# Editing a nanobody against a bacterial DUF1902 protein

The target was a bacterial DUF1902 domain-containing protein: MEYIIKINWDNEAGVWIATSDDIRGLVLESGSIDALMERVRYAVPDLLQENNQIPHNQTTLHFCAEKSERMYA

The starting nanobody, numbered sequentially rather than by an antibody scheme, was: QVQLQESGGGLVQAGGSLRLSCAASGSISSFDSMGWYRQAPGKQRELVAVIARGTTKYADSVKGRFTISRDNAKNTVYLQMDSLRPEDTAVYYCNARLYGGGPEKYWGQGTQVTVSS

Every structure and outcome described here was computed, and none was measured.

## The CDR loops

The first candidate carried G54F/K57T/G101P. In CDR2, Gly54 made a backbone hydrogen bond to target Glu29, while Lys57 touched target Thr19 and hydrogen-bonded to the Ser20 backbone. Gly101 in CDR3 had no steady contact. The edits were predicted to be tolerated, without gain, so the starting design remained the parent sequence. Phe54 reached target Ala13, Thr57 met Gly25 and Val27, and Pro101 met Tyr42. Binder Tyr99 lost its contact with Arg39 and its hydrogen bond to Asp46, perhaps offsetting the new packing.

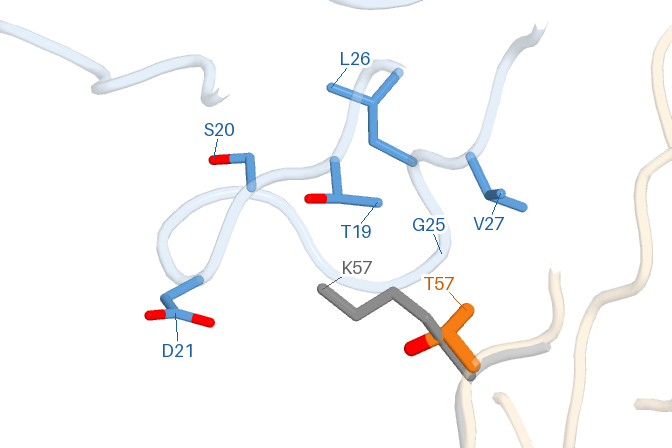
K57T near target Thr19, Ser20, Gly25 and Val27, with the old side chain gray, the new one orange and target residues blue. Only one of the repeated predictions is pictured each time, with dashes for its possible hydrogen bonds; the text goes by what most predictions agree on, which may be fewer bonds.

A52W/G54A/G102P changed Ala52, which lay against target Val27 and Glu29, along with Gly54, bonded to Glu29, and Gly102, which grazed Tyr42. The predicted loss was large. No reliable pose emerged, so crowding by tryptophan or the loss of flexible glycines could only be suspected.

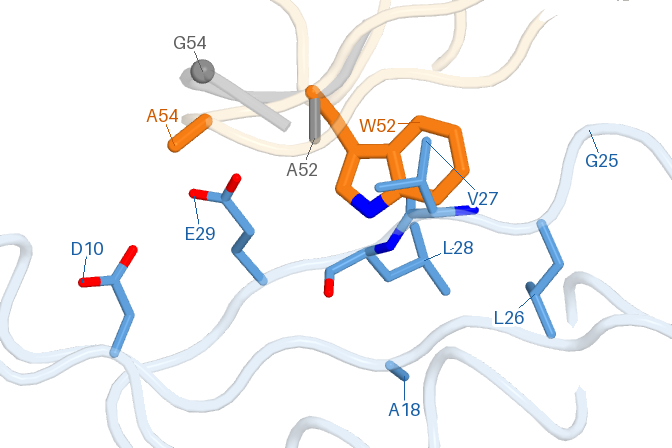
A52W/G54A laid onto the parent's pose, near target Val27 and Glu29.

S33F/Y99S altered Ser33 in CDR1, which brushed target Val27, and Tyr99 in CDR3, which nestled among target Leu28, Arg39, Tyr42 and Ala43 and hydrogen-bonded to Asp46. This was a far poorer predicted binder, with no dependable placement. Removing the ring probably cost packing, although the bulk of Phe33 may also have mattered.

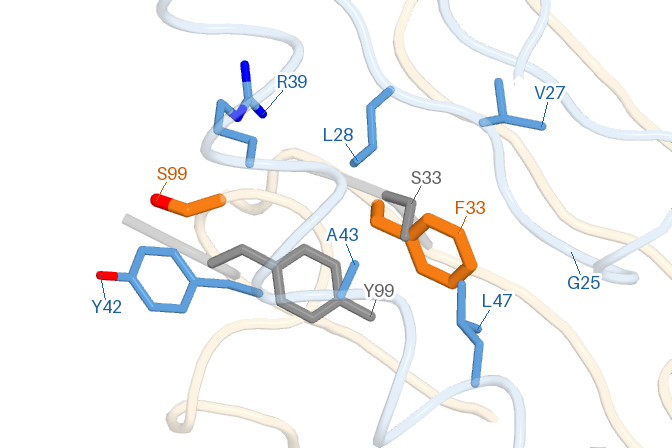
S33F/Y99S with target Val27, Leu28, Arg39 and Tyr42.

## CDR2 and the target's strands

I51L exchanged a CDR2 isoleucine that had no steady target contact. The candidate was inferior by the score. Leu51 also stayed off the target, but binder Arg53 gained contact with Glu29 and Lys57 lost its hydrogen bond to Ser20. Position 51 may therefore have shaped the loop indirectly.

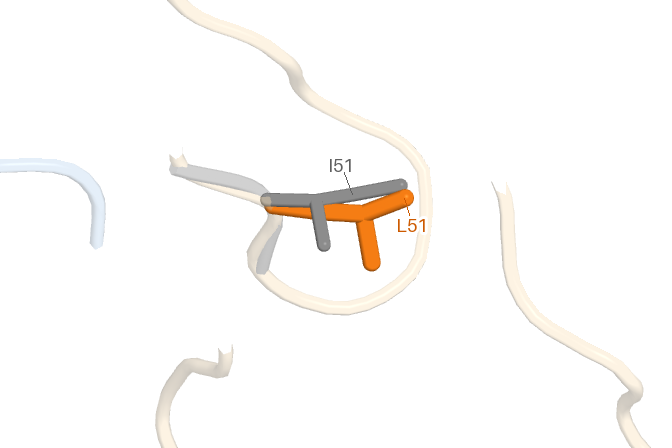
I51L, with no target residue close enough to draw.

I51M/T55M changed that isoleucine together with Thr55, which rested on target Ile17 and Val27 and hydrogen-bonded to Glu29 through both backbone and side chain. The pair was predicted to be damaging. Met55 kept the packing, but positions 54 and 55 lost their bonds to Glu29. New packing of binder Gln44 on Asn52 and Arg53 on Glu29 apparently did not compensate.

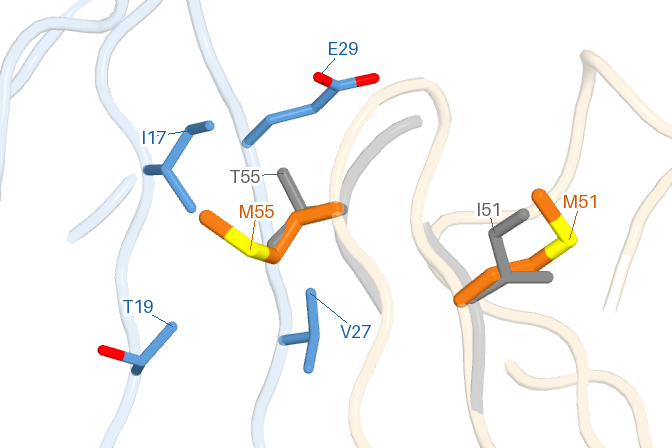
I51M/T55M with target Ile17, Val27 and Glu29.

## CDR3, its neighbors and the target's helix

R97W/K105G replaced two basic CDR3 residues. Arg97 formed salt bridges with target Asp46 and Glu50 and touched Leu47, while Lys105 paired with Asp46. A large predicted loss followed, and the pose became uncertain. Removing positive charge opposite an acidic helix face was the likely cause, though neither edit was tested alone.

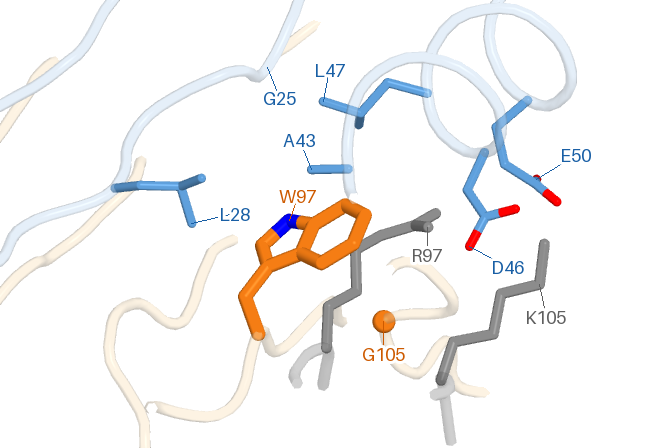
R97W/K105G with target Asp46, Leu47 and Glu50.

Y99I changed only the tyrosine lodged between target Leu28 and the helix. It was predicted to be severely damaging, leaving no trustworthy pose. A shorter, branched side chain probably could not cover the same surface as the flat ring.

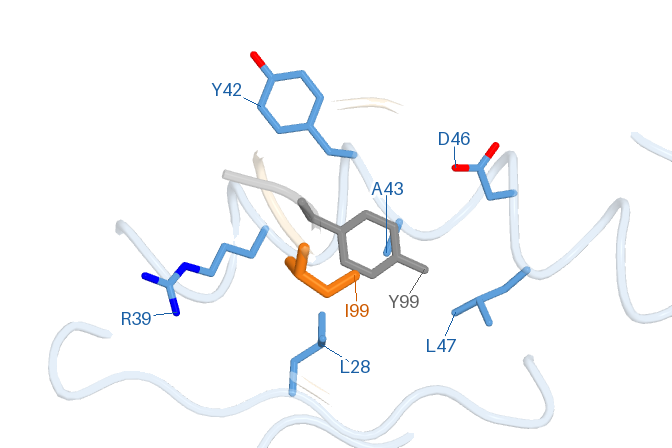
Y99I with target Leu28, Tyr42, Ala43 and Asp46.

V50L/R53W/G102Y enlarged Val50, which sat on target Gly25 and Val27, and replaced Arg53 and Gly102, which only skimmed Glu29 and Tyr42. The candidate was far inferior by the score and could not be placed reliably. Added bulk was a plausible cause, but no single edit could be blamed.

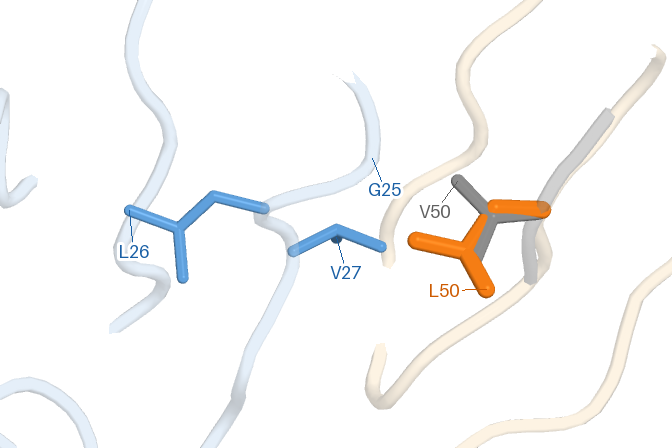
V50L laid onto the parent's pose, near target Gly25, Leu26 and Val27.

D32E/Y99F lengthened CDR1's Asp32, the salt-bridge partner of target Arg39, and removed the hydroxyl from Tyr99, which bonded to Asp46. The result was a far poorer predicted binder with no settled pose. Charge and aromaticity were both preserved, suggesting that finer details mattered at one or both sites.

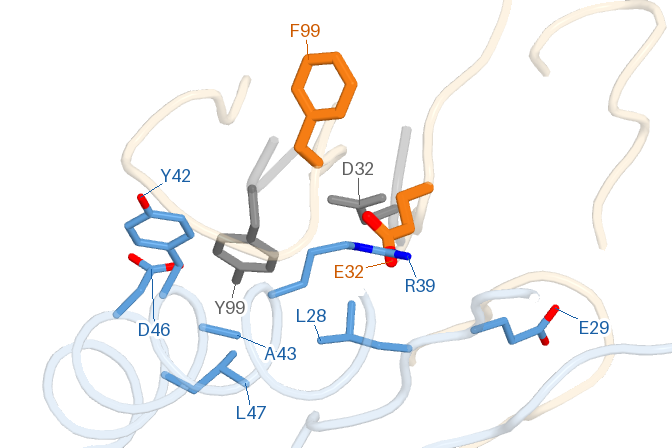
D32E/Y99F laid onto the parent's pose, near target Arg39, Tyr42 and Asp46.

Y99W put a larger ring where tyrosine met target Leu28, Tyr42 and Ala43. The predicted loss was large, and no new contacts could be trusted. The indole may have been the wrong shape for this site.

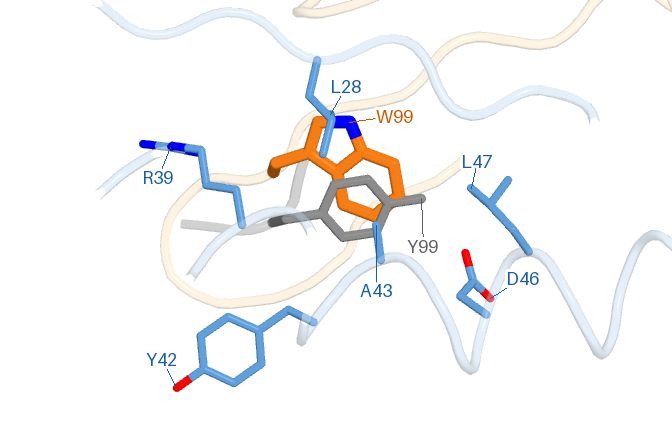
Y99W with target Leu28, Tyr42 and Ala43.

Y99D placed a short acid where tyrosine had bonded to target Asp46. It was predicted to be highly damaging, with no clear binding mode. Lost packing was probably compounded by repulsion from Asp46.

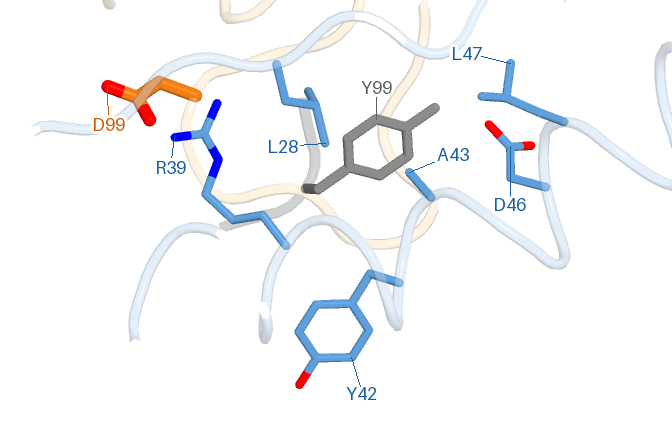
Y99D laid onto the parent's pose, near target Arg39 and Asp46.

Y99Q swapped the same helix-facing ring for a neutral amide. This candidate was far inferior by the score and lacked a credible pose. An ability to form hydrogen bonds apparently could not replace tyrosine's shape.

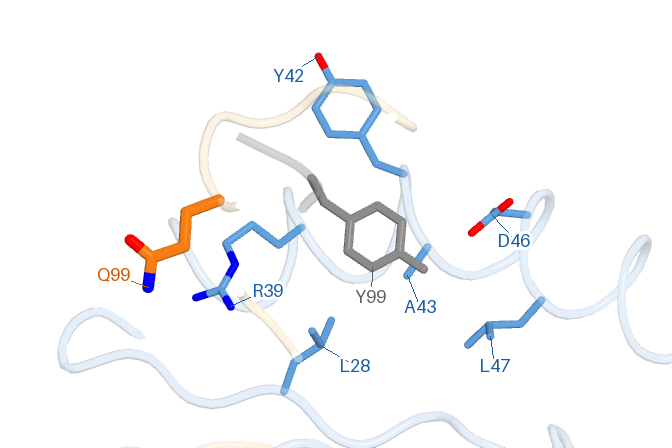
Y99Q laid onto the parent's pose, near target Tyr42, Ala43 and Asp46.

R53L/Y99G/P103I removed the Tyr99 side chain and replaced Arg53, at the edge of target Glu29, and Pro103, which leaned on Tyr42 and Asp46. It gave a large predicted loss and an unresolved pose. The single edits at position 99 suggested that losing tyrosine could have been enough.

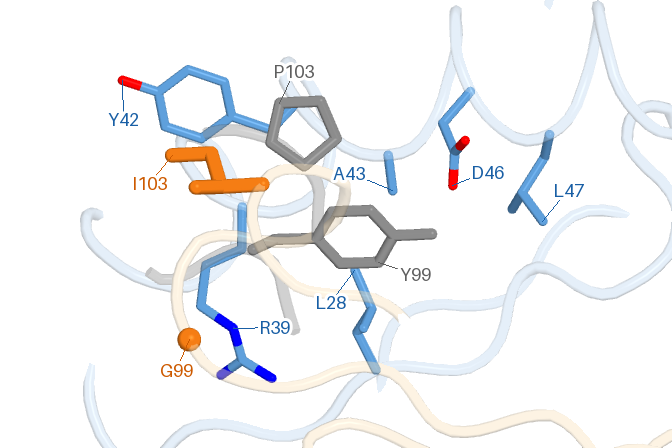
Y99G/P103I laid onto the parent's pose, near target Tyr42 and Asp46.

## The loops around the target's strands

G54F/T55P/G101P replaced Gly54 and Thr55, both hydrogen-bonded to target Glu29, and Gly101, which had no steady partner. The candidate was a better predicted binder and became the parent sequence. Phe54 spread over target Ala13, Val15 and Ile17, Pro55 retained the packing on Ile17 and Val27, and Pro101 met Tyr42. The bonds to Glu29 disappeared, as did Ala52's contact with it and Tyr99's bond to Asp46. Nonpolar packing seemingly outweighed these losses, with Pro55 perhaps steering Phe54 further across the strand than in the first candidate.

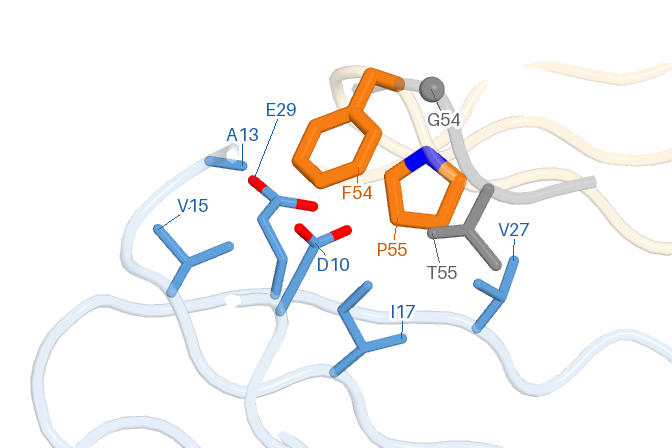
G54F/T55P with target Ala13, Val15, Ile17, Val27 and Glu29.

D32F put an aromatic ring in place of the aspartate paired with target Arg39. It was predicted to be strongly damaging. Phe32 lay against Arg39 and binder Pro55 gained contact with Glu29, but packing appeared to be a poor substitute for the salt bridge.

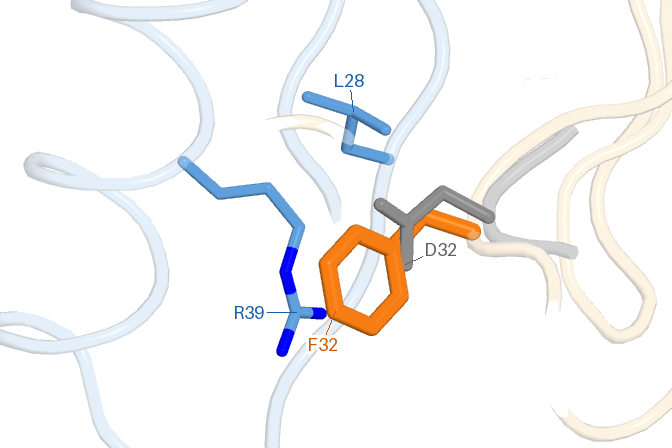
D32F with target Leu28 and Arg39.

I51L was then made in the new parent sequence, where Ile51 still lacked steady target contact. The outcome was a predicted loss, as before. The contacts were unchanged and did not explain it.

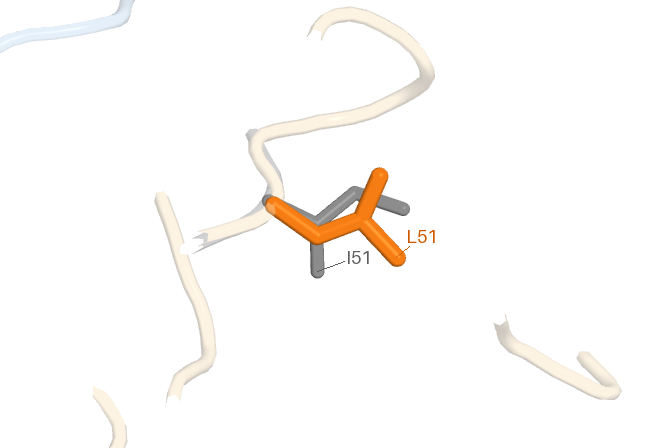
I51L, with no target residue near enough to show.

K57T, on its own, removed the lysine that hydrogen-bonded to the backbone of target Ser20. It was predicted to be advantageous and was carried forward. Thr57 settled against target Gly25 and Val27, binder Pro55 gained contact with Glu29, and framework Leu47 lost contact with Arg24. A compact side chain probably suited this surface better than a long, flexible one. This design differed from the neutral first candidate only by T55P, which showed that Pro55 contributed in this combination.

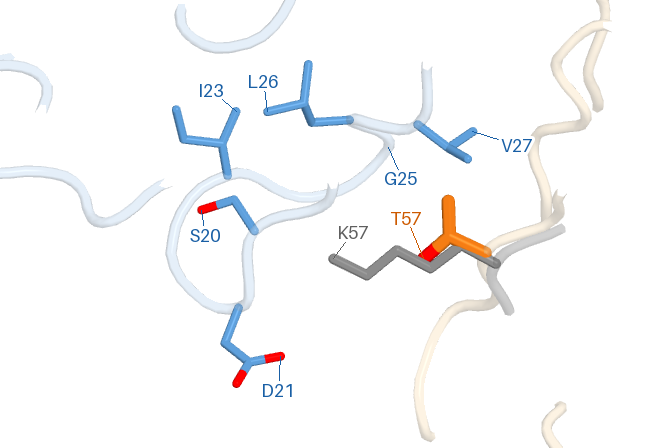
K57T with target Ser20, Gly25 and Val27.

S33N/G102D changed Ser33 in CDR1 and Gly102 in CDR3, neither of which steadily touched the target in this parent sequence. The candidate was superior by the score, and both edits were kept. Asn33 hydrogen-bonded to the backbone of target Val27, binder Asp32 gained packing on Leu28, and Pro55 lost contact with Glu29. Asp102 found no steady partner. The new hydrogen bond was a plausible reason, but the two edits were never separated.

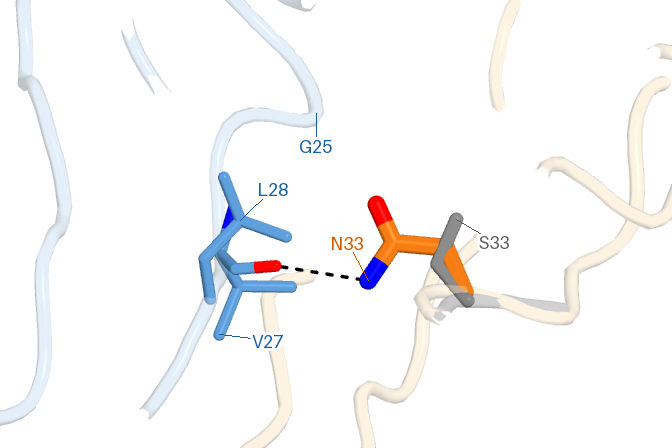
S33N with target Gly25, Val27 and Leu28.

## The whole interface

The best design combined S33N/G54F/T55P/K57T/G101P/G102D. It was a far better predicted binder than the starting nanobody, with a confidently modelled interface. Its sequence was: QVQLQESGGGLVQAGGSLRLSCAASGSISSFDNMGWYRQAPGKQRELVAVIARFPTTYADSVKGRFTISRDNAKNTVYLQMDSLRPEDTAVYYCNARLYGPDPEKYWGQGTQVTVSS

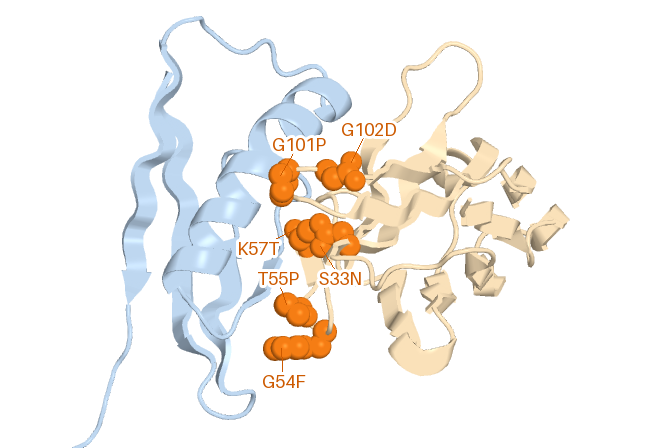
The final complex, with the target pale blue, the binder pale orange and side chains that differ from the start as orange spheres.

Along the target's helix, the predictions favored tyrosine at binder position 99, set against Tyr42, Ala43, Asp46 and nearby Leu28, with complementary charges around it. Binder Asp32 faced Arg39, while Arg97 and Lys105 faced Asp46 and Glu50. Pro101 added contact with Tyr42. From the framework, Tyr37, Arg45 and Trp107 surrounded target Glu50, and Gln44 bonded to Asn52, although these positions were never varied.

Along the strands, the predictions favored an aromatic Phe54 beside a rigid Pro55, together covering target Ala13, Val15, Ile17 and Val27. Compact residues at binder positions 50, 52 and 57 also gathered around Val27, whose backbone was engaged by the polar Asn33. In the final model, binder Arg53 formed a salt bridge with Glu29.

The predictions disfavored replacing Tyr99, trading Asp32 for a ring, and altering Ile51 despite its lack of target contact. Combinations that removed the positive charges at 97 and 105, or added bulk at 50, 52 or 53, also fared badly, though the share of each edit remained unknown.